The target is an esterase from Viridibacillus, or possibly one domain of it. Its site spans several helices and adjoining loops, mixing lysines and arginines with polar, acidic and hydrophobic side chains.

Target sequence: MSKKFETELPEDYAELKKEANYTSSWRDRLSAVNELSTCKHPKVIDLLKNRMENDTVYKVQEAAYKALIAFGENIEPPKVQKFDIIKGTDKILIRVKKSLPADHTFEDFAGKLERMRLDVYDAYEGHKGKEFKTWLEQKWTSLNK

Starting minibinder, 63 residues: PAAELAAYRRRAEEYYDEMSNSEQYRFNKEFREFLNEYMEEFDEEFEKEIEEAVDLVFRGERR

Predicted starting complex, target first:
Amino acid sequence: MSKKFETELPEDYAELKKEANYTSSWRDRLSAVNELSTCKHPKVIDLLKNRMENDTVYKVQEAAYKALIAFGENIEPPKVQKFDIIKGTDKILIRVKKSLPADHTFEDFAGKLERMRLDVYDAYEGHKGKEFKTWLEQKWTSLNK
Amino acid sequence: PAAELAAYRRRAEEYYDEMSNSEQYRFNKEFREFLNEYMEEFDEEFEKEIEEAVDLVFRGERR
């Protein structure tokens, strides 16, 4: 049996579009993608294709892909990007480390990164998942000031 | 780079919400690449301006 989809644009589409494009919150983007998955409308398909092709977080790409497949789109699954999800990340981490006192803790470093570049913090948290803090601490200990 | 940062903030305030999905993606990507490329050019006295720009553009704190 085919799934039946809404075909009219939701009244809250503008709010969902904003959420789907929040650069600093992959969780909000995922939520918006999931809410839009019930609506087979050309504008929603365009939004989902953009998330599937371009999102830094695989979970968001995968959710968009699954919705597009369910809509009957003929597309290939997104590839997992293993490294360099954001160009220039090491430069950012070095700059944040340099801005802190010599005796700062890892928690001071992680907190400052989150404050200054939430977009970078959020993307790697979504990408690395449970391994994010371990990965970030390893980077922190290996970086020169 | 300070002038470019201000230009990105102004464009986000005035135009971002009216952009298409692909335009918003491209704007965010270009702004991120600008920040990453020039992060070392912004000394400590501009760190608050960086935080405010990231909040404005990337956290959705737009007017």
């Amino acid at each position: 049996m085919s799934k039946k989809f809404e075909t009219e644009l939701p009244e809250d589409y503008a709010e969902l579009k904003k959420e789907a494009n929040y650069t600093s919150s992959w969780r909000d983007r995922l939520s918006a993608v999931n809410e839009l998955s019930t609506c087979k409308h050309p504008k929603v398909i365009d939004l989902l294709k953009n998330r599937m092709e371009n999102d830094t977080v695989y979970k968001v790409q995968e959710a968009a892909y699954k919705a597009l497949i369910a809509f009957g789109e003929n597309i290939e699954p997104p590839k997992v990007q293993k490294f360099d999800i954001i160009k220039g990340t090491d430069k950012i981490l070095i700059r944040v480390k340099k801005s802190l006192p010599a005796d700062h803790t890892f928690e001071d470093f992680a907190g400052k990164l989150e404050r200054m570049r939430l977009d970078v913090y959020d993307a790697y948290e979504g990408h690395k998942g449970k391994e994010f803090k371990t990965w970030l601490e390893q980077k922190w200990t290996s970086l020169n000031k | 780079p300070a002038a470019e940062l201000a230009a990105y903030r102004r464009r986000a305030e005035e135009y971002y919400d009216e952009m298409s999905n692909s335009e918003q993606y491209r704007f965010n990507k270009e702004f991120r690449e600008f920040l990453n490329e020039y992060m070392e050019e912004f000394d400590e006295e501009f760190e608050k301006e960086i935080e405010e720009a990231v909040d404005l553009v990337f956290r959705g704190e737009r007017r």

All structures and binding effects here are computed, so they are plausible estimates rather than measurements. Each round mutates the working design, meaning the best binder so far, and is judged against it.

Is Tyr25Glu+Val54Asn likely to strengthen binding?

Prediction: No, it probably weakens it. Glu25 gains a salt bridge to target Arg51, but binder position 54 stays at the fringe of the interface, and binder Phe58 loses its backbone hydrogen bond to target Ser24. Either mutation could be responsible.

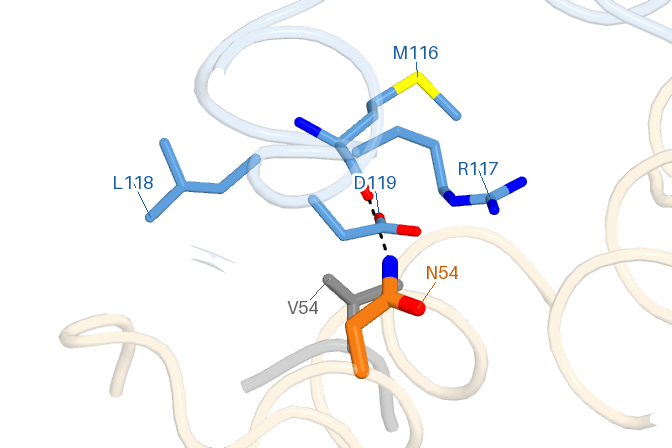
Val54Asn, with the old side chain gray, the new one orange, and target Met116, Arg117, Leu118 and Asp119 blue. These views use one predicted model apiece and draw its polar contacts as dashes; the text counts only contacts that most of the models share.

Is Arg32Lys+Arg59Gln an expected upgrade over the working design?

Prediction: No, it is a large downgrade. Arg32 normally pairs with target Asp119, and Arg59 rests against target Leu118. The mutant cannot be placed reliably on the target, leaving no new contacts to interpret.

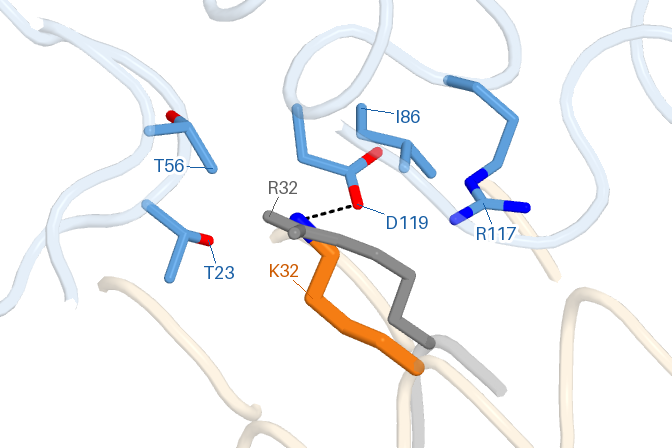
Arg32Lys, shown with target Ile86, Arg117 and Asp119.

How is Phe58Ala predicted to affect binding?

Prediction: Unfavourably; binding suffers. The phenylalanine lies against target Thr23 and Asp119, with a backbone hydrogen bond to target Ser24. Alanine touches target Tyr22 and Thr23 but loses that bond, suggesting that the ring helps seat the backbone.

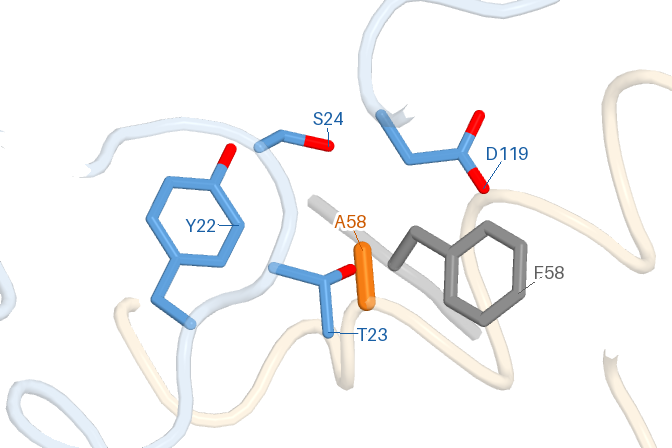
Phe58Ala, shown with target Tyr22, Thr23, Ser24 and Asp119.

Up, down or flat: modelled binding after Asp55Asn?

Prediction: Up, and the mutation is kept. Neither side chain at this third-helix position makes a lasting target contact, and binder Met39 loses its packing against target Ile92. The contacts do not explain the gain.

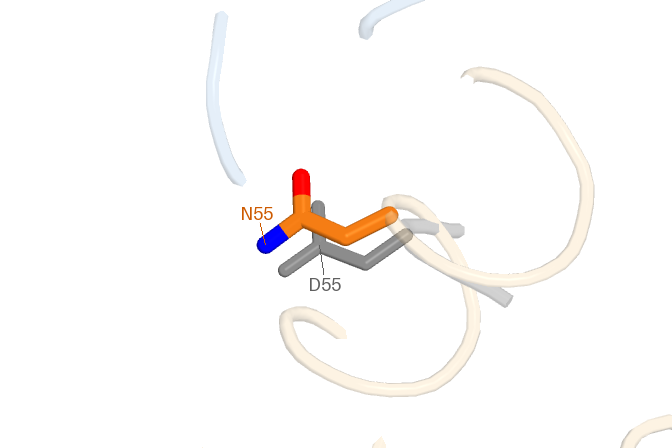
Asp55Asn, with no target residue near enough to draw.

Is Leu35Tyr expected to raise affinity?

Prediction: No, it reduces affinity sharply. Leu35, in the second helix, leans on target Arg117. With tyrosine no dependable complex emerges, perhaps because the larger ring does not fit there.

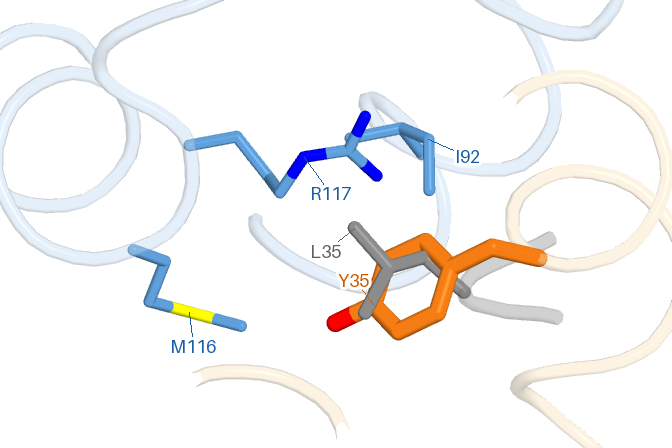
Leu35Tyr, shown with target Ile92, Met116 and Arg117.

Is Leu35Asp likely to strengthen binding?

Prediction: No, it probably weakens it greatly. Aspartate could in principle pair with target Arg117, yet the binder's placement again becomes uncertain. Both replacements suggest a need for a nonpolar side chain of about leucine's size.

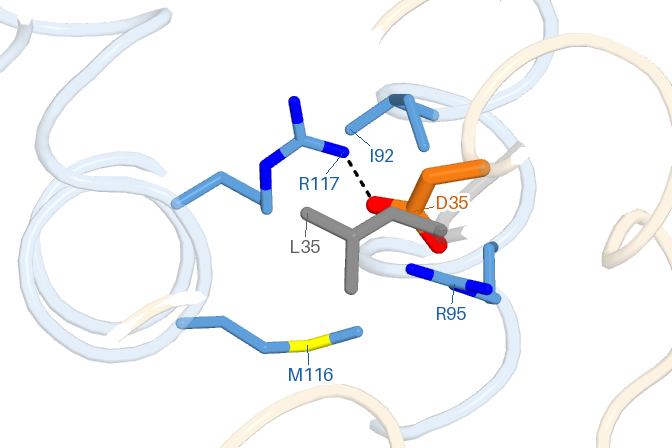
Leu35Asp, shown with target Ile92, Arg95, Met116 and Arg117.

Is Asn36Asp+Tyr38His an expected upgrade?

Prediction: Yes, and both mutations join the working design. In the second helix, position 36 turns its hydrogen bond with target Arg117 into a salt bridge, while position 38 has no steady target contact before or after. Binder Met39 regains target Ile92, and binder Glu51 pairs with target Lys112. This round alone cannot divide the credit.

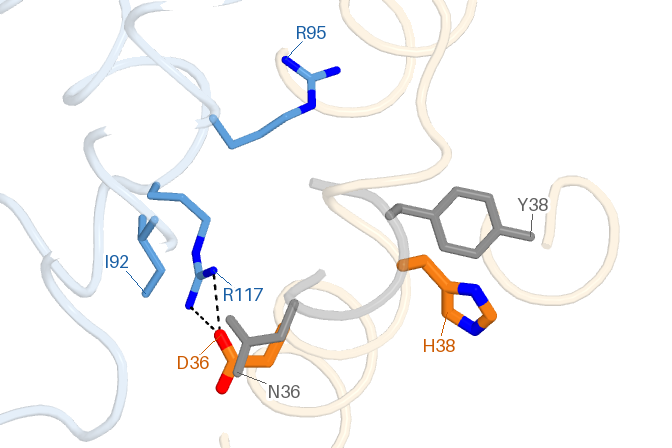
Asn36Asp+Tyr38His, shown with target Ile92, Arg95 and Arg117.

What is the predicted effect of Arg32Lys+Glu51Asp?

Prediction: Very unfavourable. In the working design, Arg32 lies against target Asp119, and Glu51 forms salt bridges with target Lys112 and Arg115. The mutant keeps both charges yet has no trustworthy bound arrangement, so reach or shape probably matters at one or both positions.

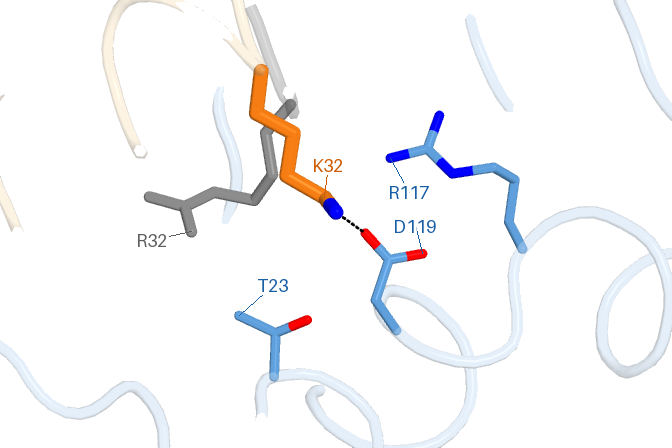
Arg32Lys, shown with target Thr23, Arg117 and Asp119.

Up, down or flat: modelled binding after Val54Ala+Asn55Arg?

Prediction: Down. Valine contacts target Leu118, whereas the smaller alanine only grazes target Arg115 and Met116. Position 55 still has no steady partner. Lost packing or extra positive charge near a basic surface could each contribute.

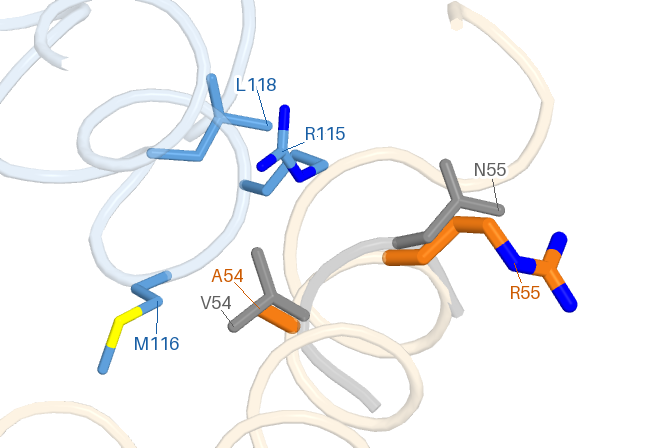
Val54Ala+Asn55Arg, shown with target Arg115, Met116 and Leu118.

Is Glu47Thr+Phe58Arg expected to raise affinity?

Prediction: No, affinity falls steeply. The mutations remove an acid that bridges target Arg95 and Lys112, and a ring that covers target Thr23, Leu118 and Asp119. The resulting complex is too uncertain to show which loss matters more.

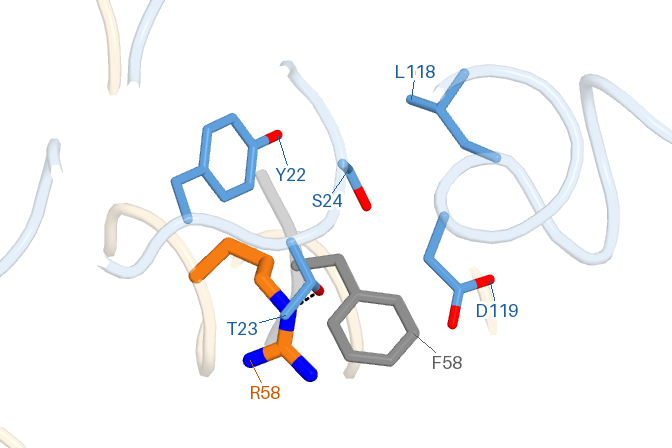
Phe58Arg, shown with target Thr23, Ser24, Leu118 and Asp119.

Is Asp17Lys+Glu47Trp likely to strengthen binding?

Prediction: No, it probably weakens it severely. Binder position 17 gives up its salt bridge to target Lys18. Trp47 lies against target Ser99 and Met116 but cannot replace the bridges to target Arg95 and Lys112. The added bulk apparently fails to repay the lost charge pairing.

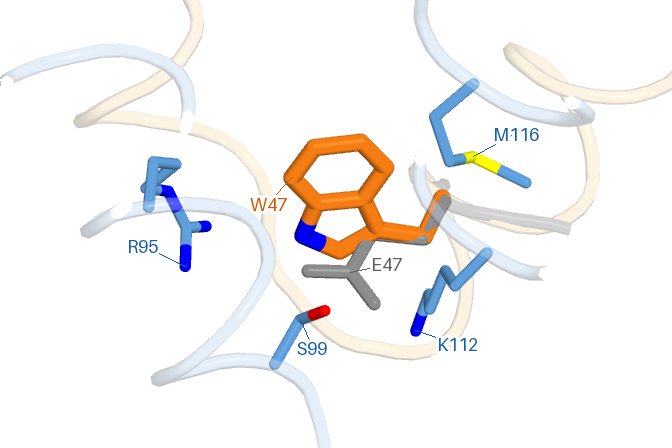
Glu47Trp, shown with target Arg95, Ser99, Lys112 and Met116.

Is Asp36Asn an expected upgrade over the working design?

Prediction: No, it is a downgrade. The salt bridge to target Arg117 reverts to a hydrogen bond, and binder Asp17 loses its pairing with target Lys18. Because binder His38 stays, this round isolates a benefit from Asp36, probably its charge.

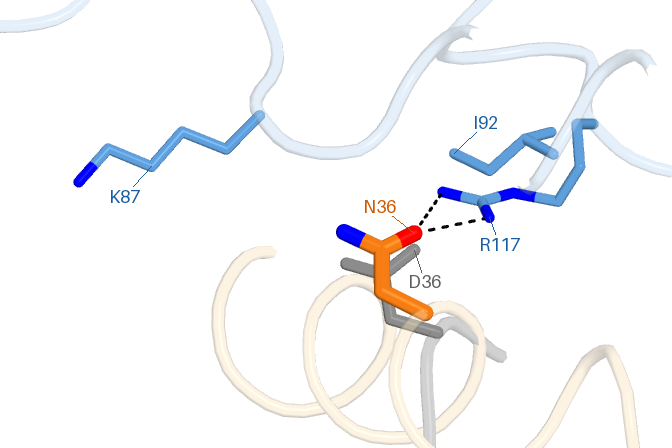
Asp36Asn, shown with target Lys87, Ile92 and Arg117.

How is Glu51Gln predicted to affect binding?

Prediction: Unfavourably. Glutamine preserves this third-helix position's packing against target Arg115 and Met116, but salt bridges to target Lys112 and Arg115 give way to a hydrogen bond with the latter. With size nearly unchanged, charge is the likely difference.

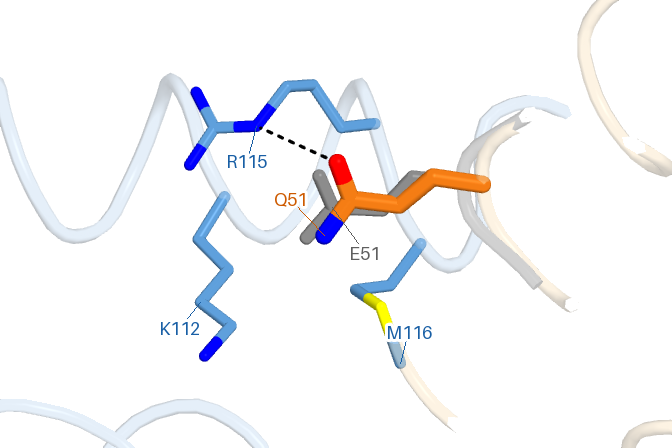
Glu51Gln, shown with target Lys112, Arg115 and Met116.

Up, down or flat: modelled binding after Asp36Gln+Arg59Ile?

Prediction: Far down. Gln36 hydrogen-bonds to target Arg117 and the backbone of target Lys87, but forms no salt bridge. Ile59 still touches target Leu118 while forfeiting arginine's bridge to target Glu114. New contacts elsewhere, including binder Arg62 with target Asp28, seem not to compensate.

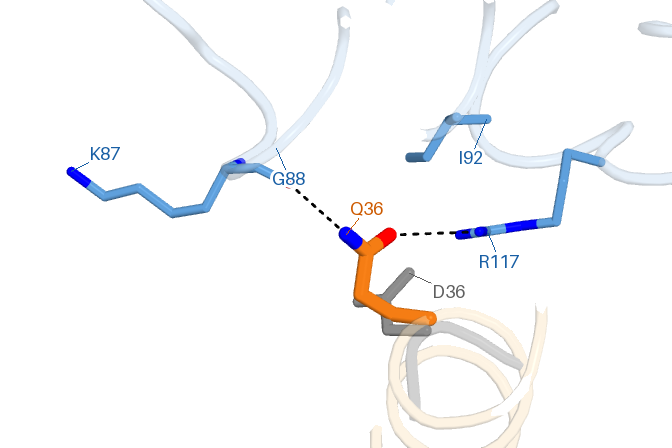
Asp36Gln, shown with target Lys87, Gly88, Ile92 and Arg117.

Is Tyr16Phe+Gln24Tyr expected to raise affinity?

Prediction: No, affinity is about unchanged, and the pair is not kept. The ring at position 16 shifts from target Lys18 to target Tyr22. Tyr24 still lies against target Lys17 and Asn21 but lacks glutamine's hydrogen bond to the latter. The mutations may be neutral or may cancel.

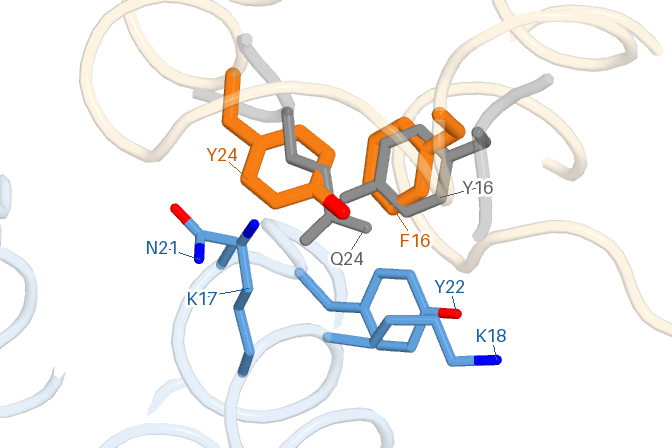
Tyr16Phe+Gln24Tyr, shown with target Lys17, Lys18, Asn21 and Tyr22.

Is Asn21Phe likely to strengthen binding?

Prediction: No, it is probably neutral, so asparagine stays. The ring reaches additional surface at target Ala20, Asn50 and Arg51 but sacrifices a hydrogen bond to the target's own Asn21. The exchange appears roughly even.

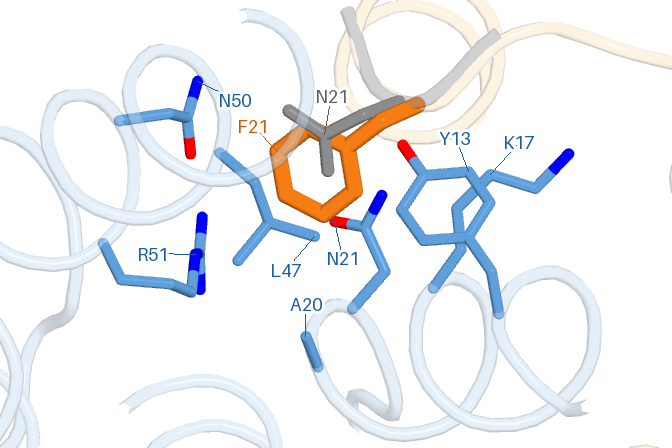
Asn21Phe, shown with target Lys17, Ala20, Asn21, Leu47, Asn50 and Arg51.

Is Tyr16Phe alone an expected upgrade?

Prediction: Yes, and it is carried forward. Without its hydroxyl, this first-helix ring again moves from target Lys18 to target Tyr22, a plausible aromatic partner. Binder Asp17 gains a hydrogen bond to that tyrosine, and binder Asn21 gains one to target Asp46. This suggests that Gln24Tyr offsets the benefit when the two are combined.

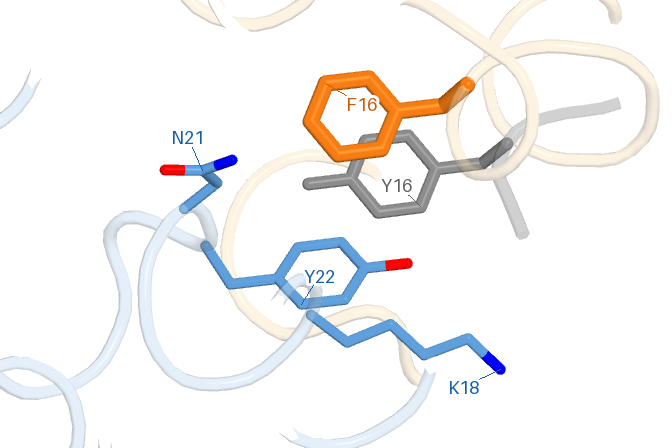
Tyr16Phe, shown with target Lys18, Asn21 and Tyr22.

What is the predicted effect of Phe16Ile+Phe58Thr?

Prediction: Strongly unfavourable. Smaller, branched side chains replace the ring against target Tyr22 and the ring against target Thr23, Leu118 and Asp119. No reliable binding mode remains. Lost aromatic packing is a plausible cause, though the two effects cannot be separated.

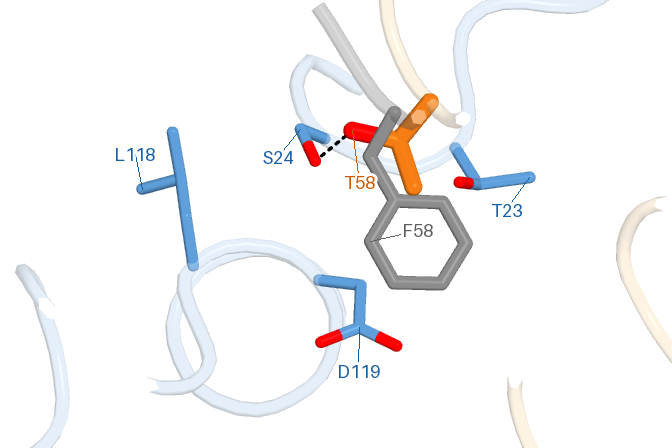
Phe58Thr, shown with target Thr23, Ser24, Leu118 and Asp119.

The best design overall carries Tyr16Phe+Asn36Asp+Tyr38His+Asp55Asn. It is predicted to bind far better than the starting design, and its interface is modelled with confidence.

Final sequence: PAAELAAYRRRAEEYFDEMSNSEQYRFNKEFREFLDEHMEEFDEEFEKEIEEAVNLVFRGERR

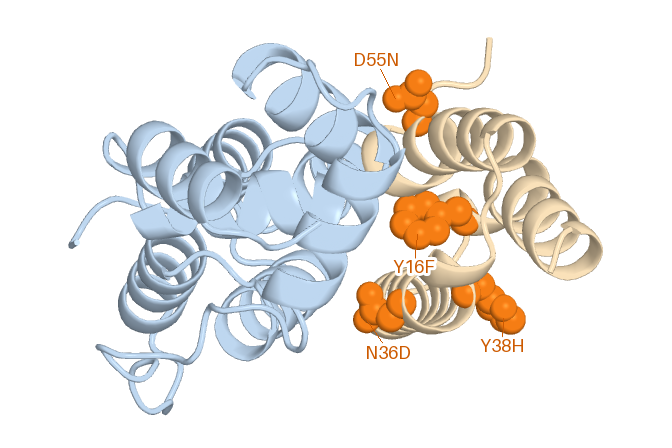
The final complex, with the target pale blue, the binder pale orange and the side chains that differ from the start as orange spheres.

What, then, does this target want from a binder? The predictions favour acids facing its basic patch: binder Asp36 against target Arg117, binder Glu51 against target Arg115, and binder Glu47 between target Arg95 and Lys112. Single mutations support the first two, while Glu47 is tested only in pairs. They also favour nonpolar packing, with binder Phe16 on target Tyr22, binder Leu35 on target Arg117, and binder Phe58 beside the target's Thr23 and Ser24 loop. Asparagine is preferred to aspartate at binder position 55 for reasons the contacts leave open, and binder His38 has no demonstrated benefit of its own.

Paired mutations suggest, less firmly, keeping the binder's Asp17, Gln24, Arg32, Val54 and Arg59. The predictions argue against neutralising the interface acids, shrinking binder Phe58, or putting a charge or bulky polar ring at binder position 35. Broader contact alone brings no predicted gain where it costs a hydrogen bond or salt bridge.